# Design review: an antibody Fv against a bacterial META domain-containing protein

Target sequence: MKKSLILLSVLAFFGCANTNNVEVAKEVKKLENKEYKISKIIVKDTNKEYSNSSNWSLIIEDNKLGMFVGCNRIFSAIKQENNNIYYENPASTKMMCPNQVMEVENAVASSLTSMQIIENGLENDKVKIIFE

Starting Fv: VH: DVQLQESGPSLVKPSQTLSLTCSVTGDTGDDELWSWIRKFPGNRLEYMGYVSAGDFPLYNPSLKSRISITRDTSKNQYYLDLNSVTTEDTATYYCANYSFEYWGQGTLVTVSA VL: DIVLTQSPATLSVTPGNSVSLSCRASQSIGINLHWYQQKSHESPRLLIKYASIRNSGIPSRFSGSGSGTDFTLSINSVETEDFGMYFCQQNDLRMATFGGGTKLEIK

A model of the two together, with the target as the first chain:
Amino acid sequence: MKKSLILLSVLAFFGCANTNNVEVAKEVKKLENKEYKISKIIVKDTNKEYSNSSNWSLIIEDNKLGMFVGCNRIFSAIKQENNNIYYENPASTKMMCPNQVMEVENAVASSLTSMQIIENGLENDKVKIIFE
Amino acid sequence: DVQLQESGPSLVKPSQTLSLTCSVTGDTGDDELWSWIRKFPGNRLEYMGYVSAGDFPLYNPSLKSRISITRDTSKNQYYLDLNSVTTEDTATYYCANYSFEYWGQGTLVTVSA
Amino acid sequence: DIVLTQSPATLSVTPGNSVSLSCRASQSIGINLHWYQQKSHESPRLLIKYASIRNSGIPSRFSGSGSGTDFTLSINSVETEDFGMYFCQQNDLRMATFGGGTKLEIK
């Protein structure tokens, strides 16, 4: 049956024809050029959850990302493809802050290779960052 | 020890561009970020923005249309350009590192016809 | 934007007495609050970082406390060299914010 016509008429998005709920696979997720407030970060190795206590956020401006999770400014060029963010030469300032702040920042900083863009955040095998 | 020094004009006319240089000496580390801050008459401090290596700068939103912060890593210098100044831009201008542990001595810039 | 409100604006003290300076944030900033001293014709000097950690070389008569929205800088037994302006400051991703300052002057 008319699989090609259904693809052209994205109106089938609401349950017509047997796209069979692959609508999620058609949607390419990208972060927008704006500031995202971070509500919590989960460090997967320890299964520790850290809640925002000091105005954590990240910002996307074109192909660049900046992040603050309590101490240093973390920044990187990025590329967004296939529901992922890829970090290109990430860097940060080098302040030494209280240990509990540094734990979160170190976990995030060590995970800056790539992350999947998810419904409410970013995630890879090392951390899950949850937006507000 | 790290030392910072601001240089540039002490008097600028309204509508012109204020241009300042921050010269940095000493061991600063490779990834340090350099900020500009100004102190108005009456002792109010205002953060203006910073520049980072290999990235674009971030600016105070209230200044974003008028400000440019750039760097020359080969000279270890950082630059502030503030366009279309008015008398309200009269202030002492400082450069500082990201943690504000190191500050320049400050330079007073007067905007006057 | 986060607003830092310092009080009092001016504090007069006789050397040897102790004082407390207040800084309040318009929203919670955790412990991300720093204190600076600025004397006439000098650059700001970092005193206390992260609410309570003295910077290297800062005398022990300076101490800081607080978290969330309310912060205090305490100077135990004020010395004549302590007179000047005191500012609180916080960072976020885009910018730093400074309080309006407290002037500490001789009574």

The site on the META domain-containing protein combined a strand surface, including Ile59, Phe68, Arg73 and Phe75, with loops around Ser53 and from Ala91 to Pro98. In the starting model, light-chain CDR-L3 lay across the strands, while the heavy chain covered target Arg73, Phe75, Thr93 and Met95. Salt bridges joined heavy-chain Asp31 to target Lys94 and light-chain Arg94 to target Glu35.

All structures and binding outcomes here came from prediction, not measurement. Numbering is sequential along each chain.

## 1. Light-chain Met95Tyr

Met95Tyr produced weaker predicted binding than the starting design, which was kept. Both side chains at this CDR-L3 position only grazed target Arg73, so the ring added bulk without a firm contact. Heavy-chain Phe56 gained target Gly66, leaving the decline unexplained.

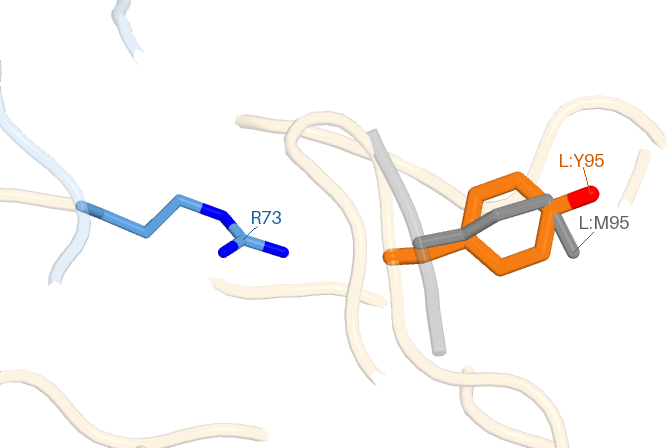
Light-chain Met95Tyr beside target Arg73, with the old side chain gray, the new one orange and the target blue. Only one of the repeated predictions is pictured each time, with dashes for its possible hydrogen bonds; a bond that most other predictions lack is treated as absent in the text.

## 2. Heavy-chain Ser52Asn/Tyr98His and light-chain Met95Thr

With Ser52Asn/Tyr98His/Met95Thr, predicted affinity improved, and the variant became the running best. Heavy-chain Asn52 stayed against target Phe75, now joined by its neighbor Ala53. In CDR-H3, the smaller His98 kept target Thr93 and Met95 but gave up tyrosine's contact with Arg73 and hydrogen bond to the Cys71 backbone. The backbone of light-chain Thr95 gained a hydrogen bond to target Arg73. No mutation could be credited alone.

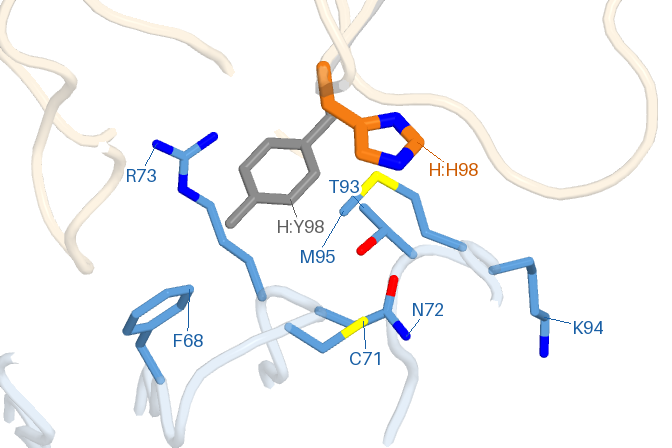
Heavy-chain Tyr98His among target Cys71, Arg73, Thr93 and Met95.

## 3. Light-chain Leu93Gln

Carrying Leu93Gln, the binder formed a far weaker modelled interaction than the running best. The CDR-L3 leucine had nestled against target Ser57, Leu58, Ile59, Gly66, Met67 and Phe68. Glutamine lost Ser57 and Leu58 and hydrogen-bonded to the Phe68 backbone. That bond probably could not repay the cost of stripping water from an amide in a largely nonpolar patch.

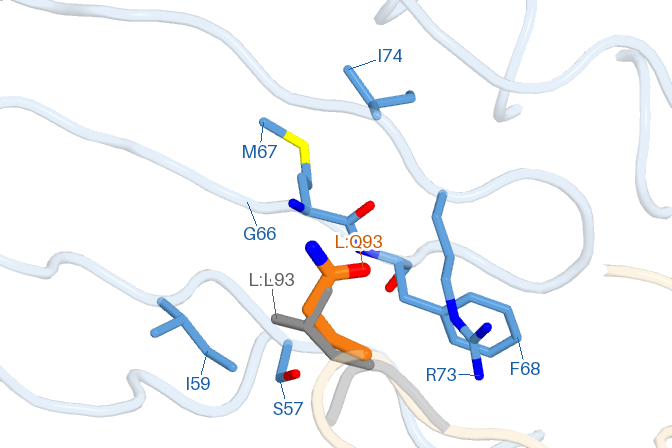
Light-chain Leu93Gln against target Ser57, Ile59, Gly66, Met67 and Phe68.

## 4. Heavy-chain Asn52Asp and light-chain Leu93Phe/Arg94Trp

Asn52Asp/Leu93Phe/Arg94Trp gave much weaker predicted binding. Heavy-chain Asp52 still met target Phe75, but light-chain Phe93 lost target Ser57, Leu58 and Met67. Light-chain Trp94 rested on target Glu35 and Ile59 without arginine's salt bridge, and the adjacent Thr95 lost its bond to target Arg73. The neighboring aromatic rings may have unseated CDR-L3, although their effects were not isolated.

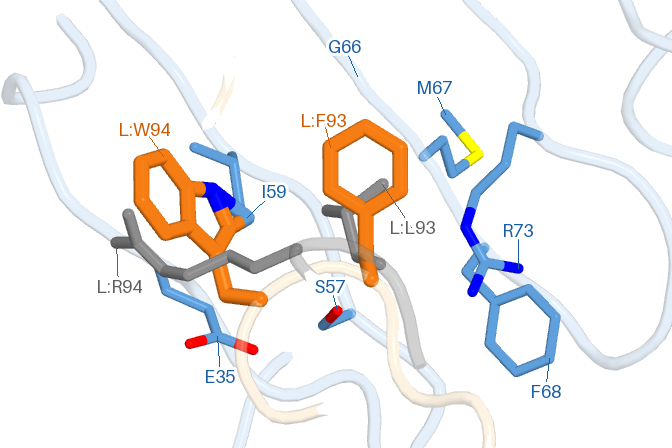
Light-chain Leu93Phe/Arg94Trp with target Glu35, Ile59, Gly66 and Phe68.

## 5. Heavy-chain Pro57Thr and light-chain Ile29Leu/Leu93Pro

After Pro57Thr/Ile29Leu/Leu93Pro, computed affinity fell sharply. Heavy-chain Thr57 and light-chain Leu29 only skimmed the target. Light-chain Pro93 retained just target Phe68 from leucine's patch, and the preceding Asp92 came near the like-charged target Glu35. Proline's short reach and constrained backbone were plausible causes.

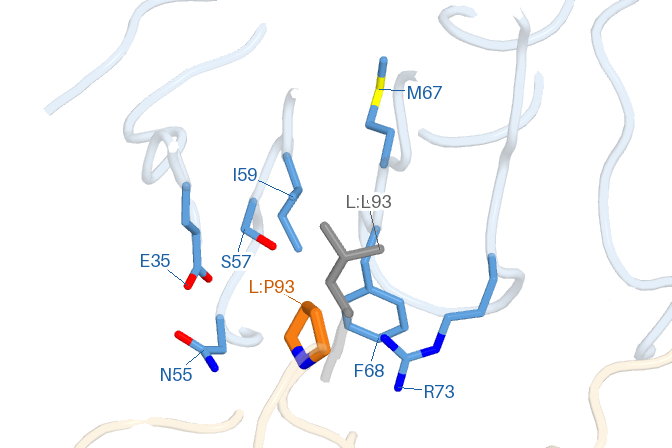
Light-chain Leu93Pro with target Glu35, Ile59, Met67 and Phe68.

## 6. Light-chain Ile53Val

With Ile53Val, the predicted interaction roughly matched that of the running best. Shortening this CDR-L2 side chain loosened its packing against target Pro98, suggesting that the contact contributed little. Isoleucine was retained.

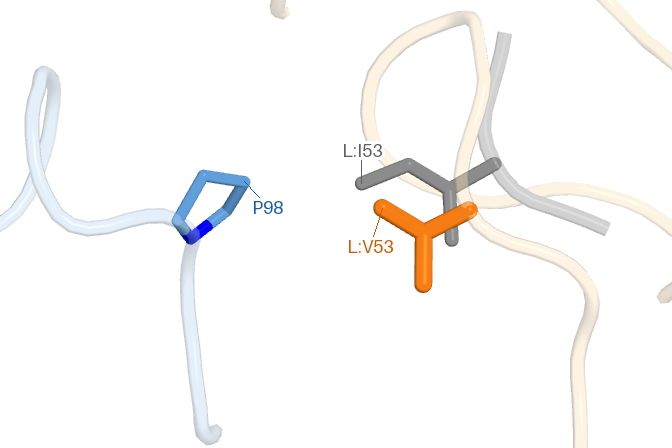
Light-chain Ile53Val beside target Pro98.

## 7. Light-chain Asn91Met

Asn91Met produced tighter predicted binding and was carried forward. Both residues lay against target Phe68 from CDR-L3, but the flexible, nonpolar methionine may have suited that ring better. Heavy-chain framework Tyr47 also gained a hydrogen bond to target Arg73, so part of the benefit could have been indirect.

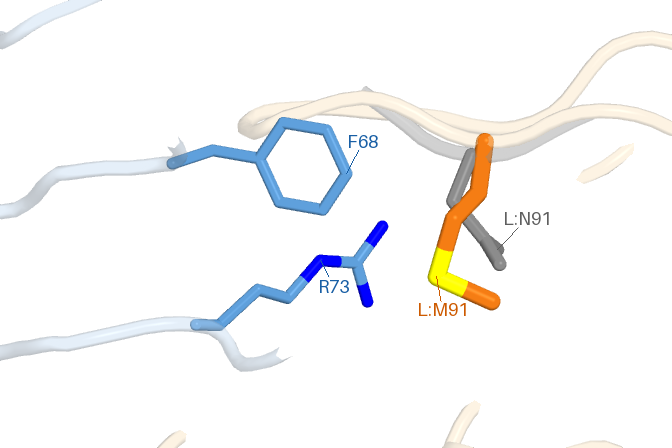
Light-chain Asn91Met near target Phe68 and Arg73.

## 8. Light-chain Asp92Asn

Following Asp92Asn, modelled affinity worsened. This CDR-L3 residue lost its charge and its hydrogen bond to target Asn55, though it still touched Asn55 and bonded to Arg73 through its backbone. Light-chain Asn32 also slipped off target Ser54. The contacts did not establish which loss, if any, was responsible.

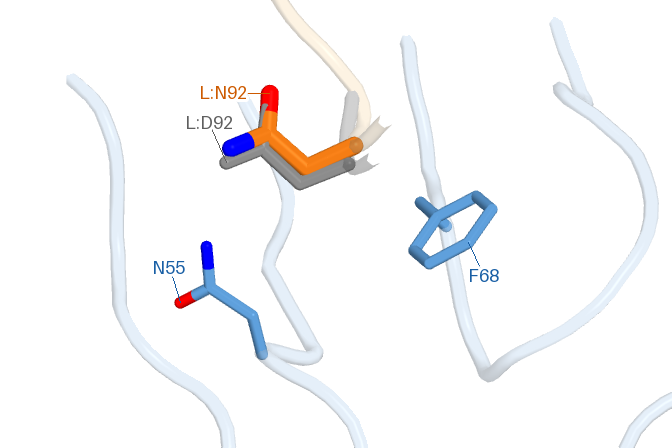
Light-chain Asp92Asn near target Asn55 and Phe68.

## 9. Heavy-chain Ser35Phe/Ser99Thr and light-chain Ile29Leu

Carrying Ser35Phe/Ser99Thr/Ile29Leu, the Fv was predicted to bind far more weakly than the running best. Heavy-chain Thr99 kept target Met95, and light-chain Leu29 remained peripheral. Heavy-chain Phe35 pressed against target Arg73, which serine had only brushed. That arginine lost its hydrogen bonds with heavy-chain Tyr47 and light-chain Thr95, while light-chain Tyr50 lost its bond to target Gly70. Crowding by the new ring was a possible explanation.

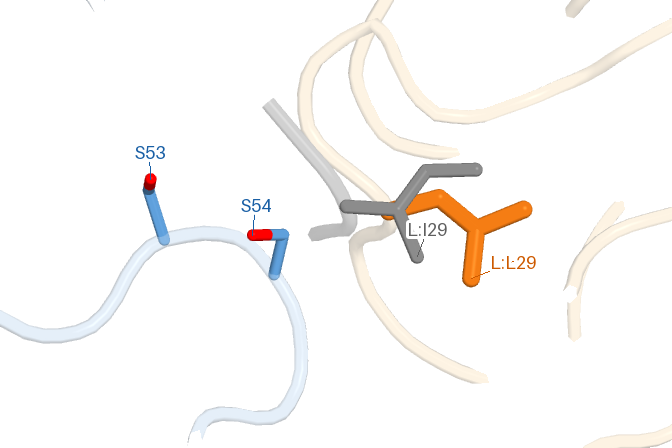
Light-chain Ile29Leu beside target Ser53 and Ser54.

## 10. Heavy-chain Leu33Asn/Gly54Leu/Pro57Ala

Leu33Asn/Gly54Leu/Pro57Ala yielded tighter computed binding and became the running best. In CDR-H1, Asn33 kept target Thr93 but released Arg73. In CDR-H2, Leu54 exchanged glycine's backbone hydrogen bond to target Lys64 for packing against Phe75 and Ser76, while Ala57, like proline, made no lasting contact. Elsewhere the binder picked up target Asn72, Ala91 and Val101. Covering Phe75 with a nonpolar side chain may have helped, but was not tested alone.

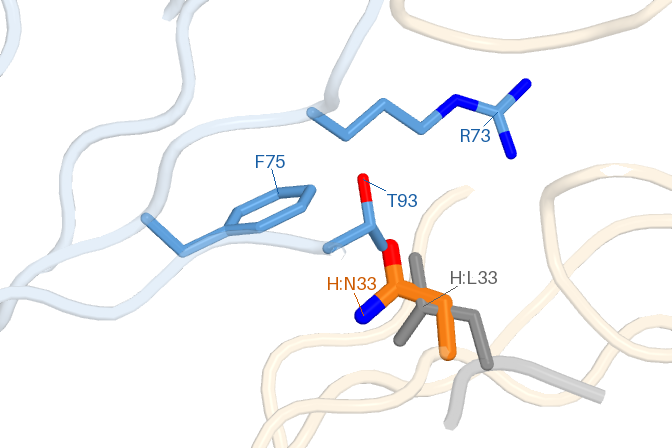
Heavy-chain Leu33Asn with target Arg73, Phe75 and Thr93.

## 11. Light-chain Ile29Leu/Ile53Thr/Asp92Thr

With Ile29Leu/Ile53Thr/Asp92Thr, predicted affinity was about maintained, and the running best stood. Light-chain Leu29 stayed at the margin, and Thr53 eased away from target Pro98. Light-chain Thr92 lost the hydrogen bond to target Asn55 but kept its packing there and its backbone bond to Arg73. This argued against the Asn55 bond as the explanation for variant 8.

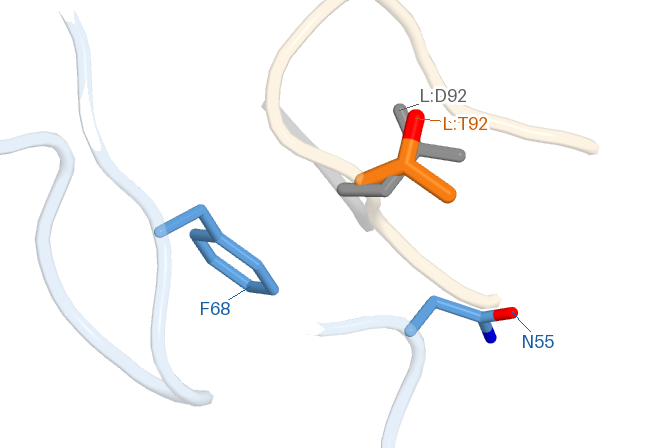
Light-chain Asp92Thr near target Asn55 and Phe68.

## 12. Heavy-chain His98Tyr and light-chain Asn32Ser/Leu93Trp

Bearing His98Tyr/Asn32Ser/Leu93Trp, the binder made a far weaker modelled interaction than the running best. Light-chain Trp93 left target Leu58, Met67 and Phe68 and reached Arg73 and Phe75, suggesting that the indole was too large for leucine's seat. Light-chain Ser32 loosened from target Ser54, and heavy-chain Tyr98 lacked the hydrogen bond that histidine by then made to target Thr93. Either could have added to the loss.

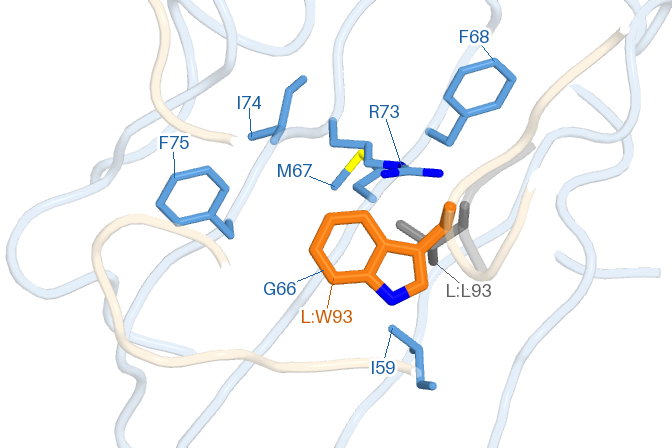
Light-chain Leu93Trp among target Ile59, Met67, Phe68, Arg73 and Phe75.

## 13. Light-chain Asp92Met

Asp92Met left predicted binding essentially unaltered and was not adopted. Methionine preserved the packing against target Asn55 and the backbone bond to Arg73, without hydrogen-bonding to Asn55. Neither that hydrogen bond nor the negative charge appeared necessary in this background, and the earlier asparagine result remained unexplained.

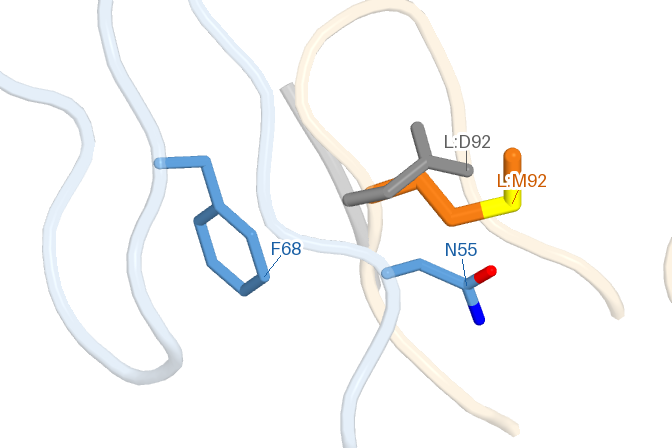
Light-chain Asp92Met near target Asn55 and Phe68.

## 14. Heavy-chain Asp31Asn/Leu54Phe/His98Tyr

After Asp31Asn/Leu54Phe/His98Tyr, computed affinity held about level, leaving the running best in place. Heavy-chain Asn31 gave up the salt bridge to target Lys94, and Tyr98 kept histidine's contacts except the hydrogen bond to target Thr93. Heavy-chain Phe54 extended to target Ala91, while Asn33 gained a bond to target Arg73. These changes may have been individually small or may have cancelled.

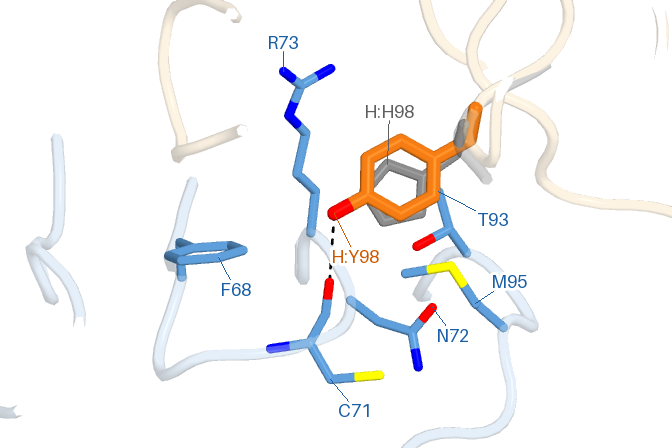
Heavy-chain His98Tyr among target Cys71, Asn72, Arg73, Thr93 and Met95.

## 15. Heavy-chain Glu32Asp/Asn33Glu and light-chain Met91Asn

Carrying Glu32Asp/Asn33Glu/Met91Asn, the Fv formed a weaker predicted interaction than the running best. Heavy-chain Asp32 lost a glancing contact with target Thr93, while Glu33 gained a salt bridge to target Arg73. Light-chain Asn91 surrendered the packing that methionine by then made against that arginine, and heavy-chain Tyr47 and His98 lost their bonds to target Arg73 and Cys71, respectively. Undoing variant 7 plausibly contributed, and the new ion pair did not rescue the combination.

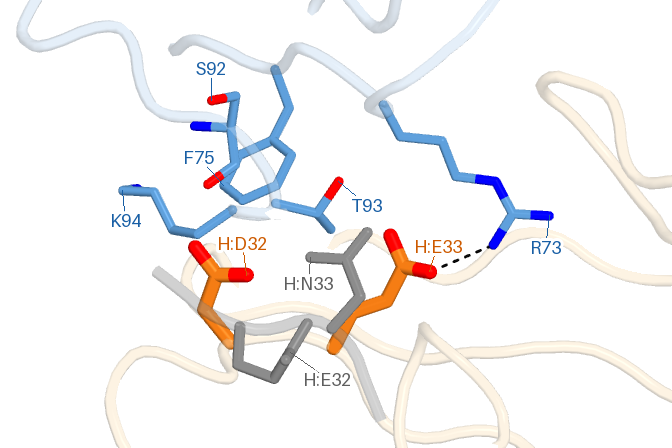
Heavy-chain Glu32Asp/Asn33Glu near target Arg73, Phe75 and Thr93.

## 16. Heavy-chain Leu54Ile

Leu54Ile produced about the same modelled binding, so leucine stayed. Isoleucine likewise covered target Phe75 and Ser76, and the backbones of heavy-chain residues 54 and 55 regained hydrogen bonds to target Lys64. This surface seemed to accept either branching pattern.

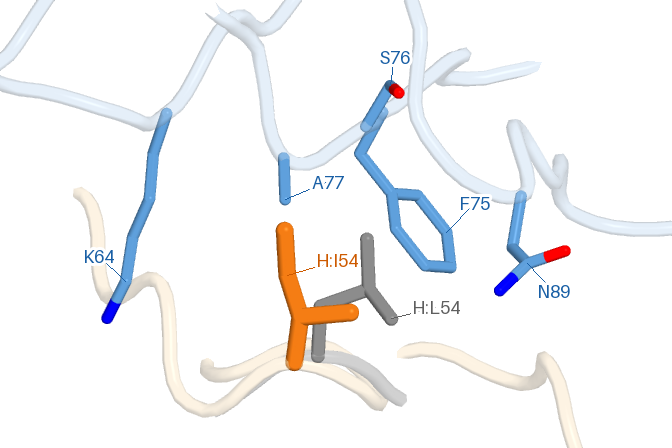
Heavy-chain Leu54Ile with target Lys64, Phe75 and Ser76.

## 17. Heavy-chain Asp31Tyr/Leu58Arg and light-chain Thr95Arg

With Asp31Tyr/Leu58Arg/Thr95Arg, predicted affinity was roughly maintained, and the variant was not kept. Heavy-chain Tyr31 retained target Ala91 but lost the Lys94 salt bridge, whereas heavy-chain Arg58 retained target Ile59 and added a bridge to Glu61. Light-chain Arg95 preserved the backbone bond to target Arg73, although heavy-chain Tyr47 lost its bond there. Gains and losses may have balanced.

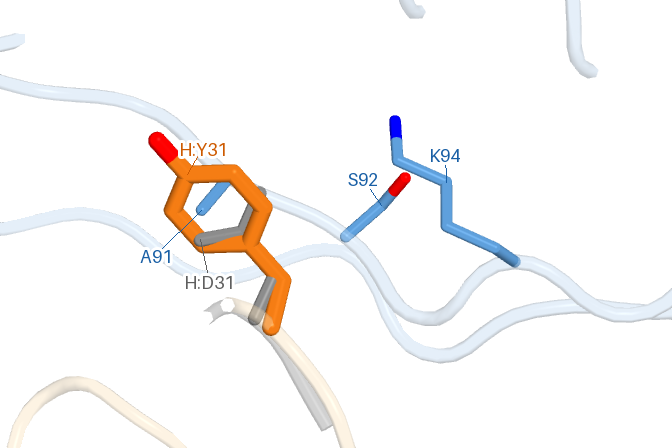
Heavy-chain Asp31Tyr beside target Ala91, Ser92 and Lys94.

## The final design and what the target favored

Variant 10 was the overall best, with a confidently modelled interface and far stronger predicted binding than the start. It carried heavy-chain Leu33Asn/Ser52Asn/Gly54Leu/Pro57Ala/Tyr98His and light-chain Asn91Met/Met95Thr.

Final Fv: VH: DVQLQESGPSLVKPSQTLSLTCSVTGDTGDDENWSWIRKFPGNRLEYMGYVNALDFALYNPSLKSRISITRDTSKNQYYLDLNSVTTEDTATYYCANHSFEYWGQGTLVTVSA VL: DIVLTQSPATLSVTPGNSVSLSCRASQSIGINLHWYQQKSHESPRLLIKYASIRNSGIPSRFSGSGSGTDFTLSINSVETEDFGMYFCQQMDLRTATFGGGTKLEIK

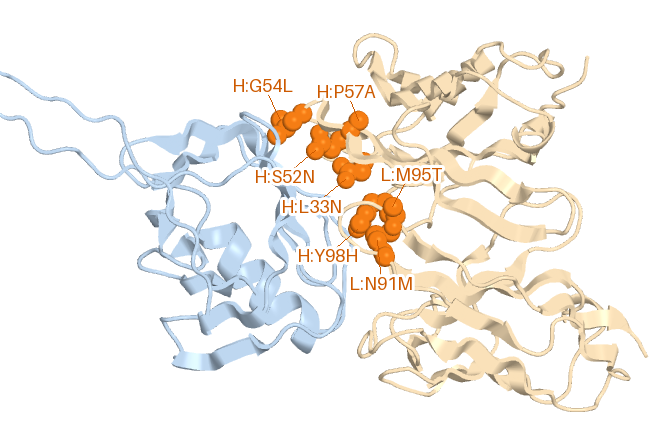
The final complex, with the target pale blue, the binder pale orange and side chains that differ from the start as orange spheres.

The predictions most clearly favored leucine at light-chain 93, seated against target Leu58, Ile59 and Gly66 through Phe68. They also preferred methionine to asparagine at light-chain 91, near target Phe68 and Arg73. In the best model, that arginine was held by the CDR-L3 backbone and heavy-chain Tyr47. With less direct evidence, they favored a hydrophobic residue at heavy-chain 54 over target Phe75, and accepted histidine or tyrosine at heavy-chain 98 against target Thr93 and Met95. Light-chain 53 and heavy-chain 31 appeared tolerant, and light-chain 92 accepted methionine or threonine, although asparagine fared worse.

The predictions disfavored variants that put bulk at heavy-chain 35 or removed the salt bridge from light-chain Arg94 to target Glu35, though neither change was isolated. Added salt bridges brought no net predicted gain in the combinations tried. The main thing to avoid was replacing light-chain Leu93: glutamine alone, and phenylalanine, proline or tryptophan alongside other mutations, all gave far weaker predicted binding.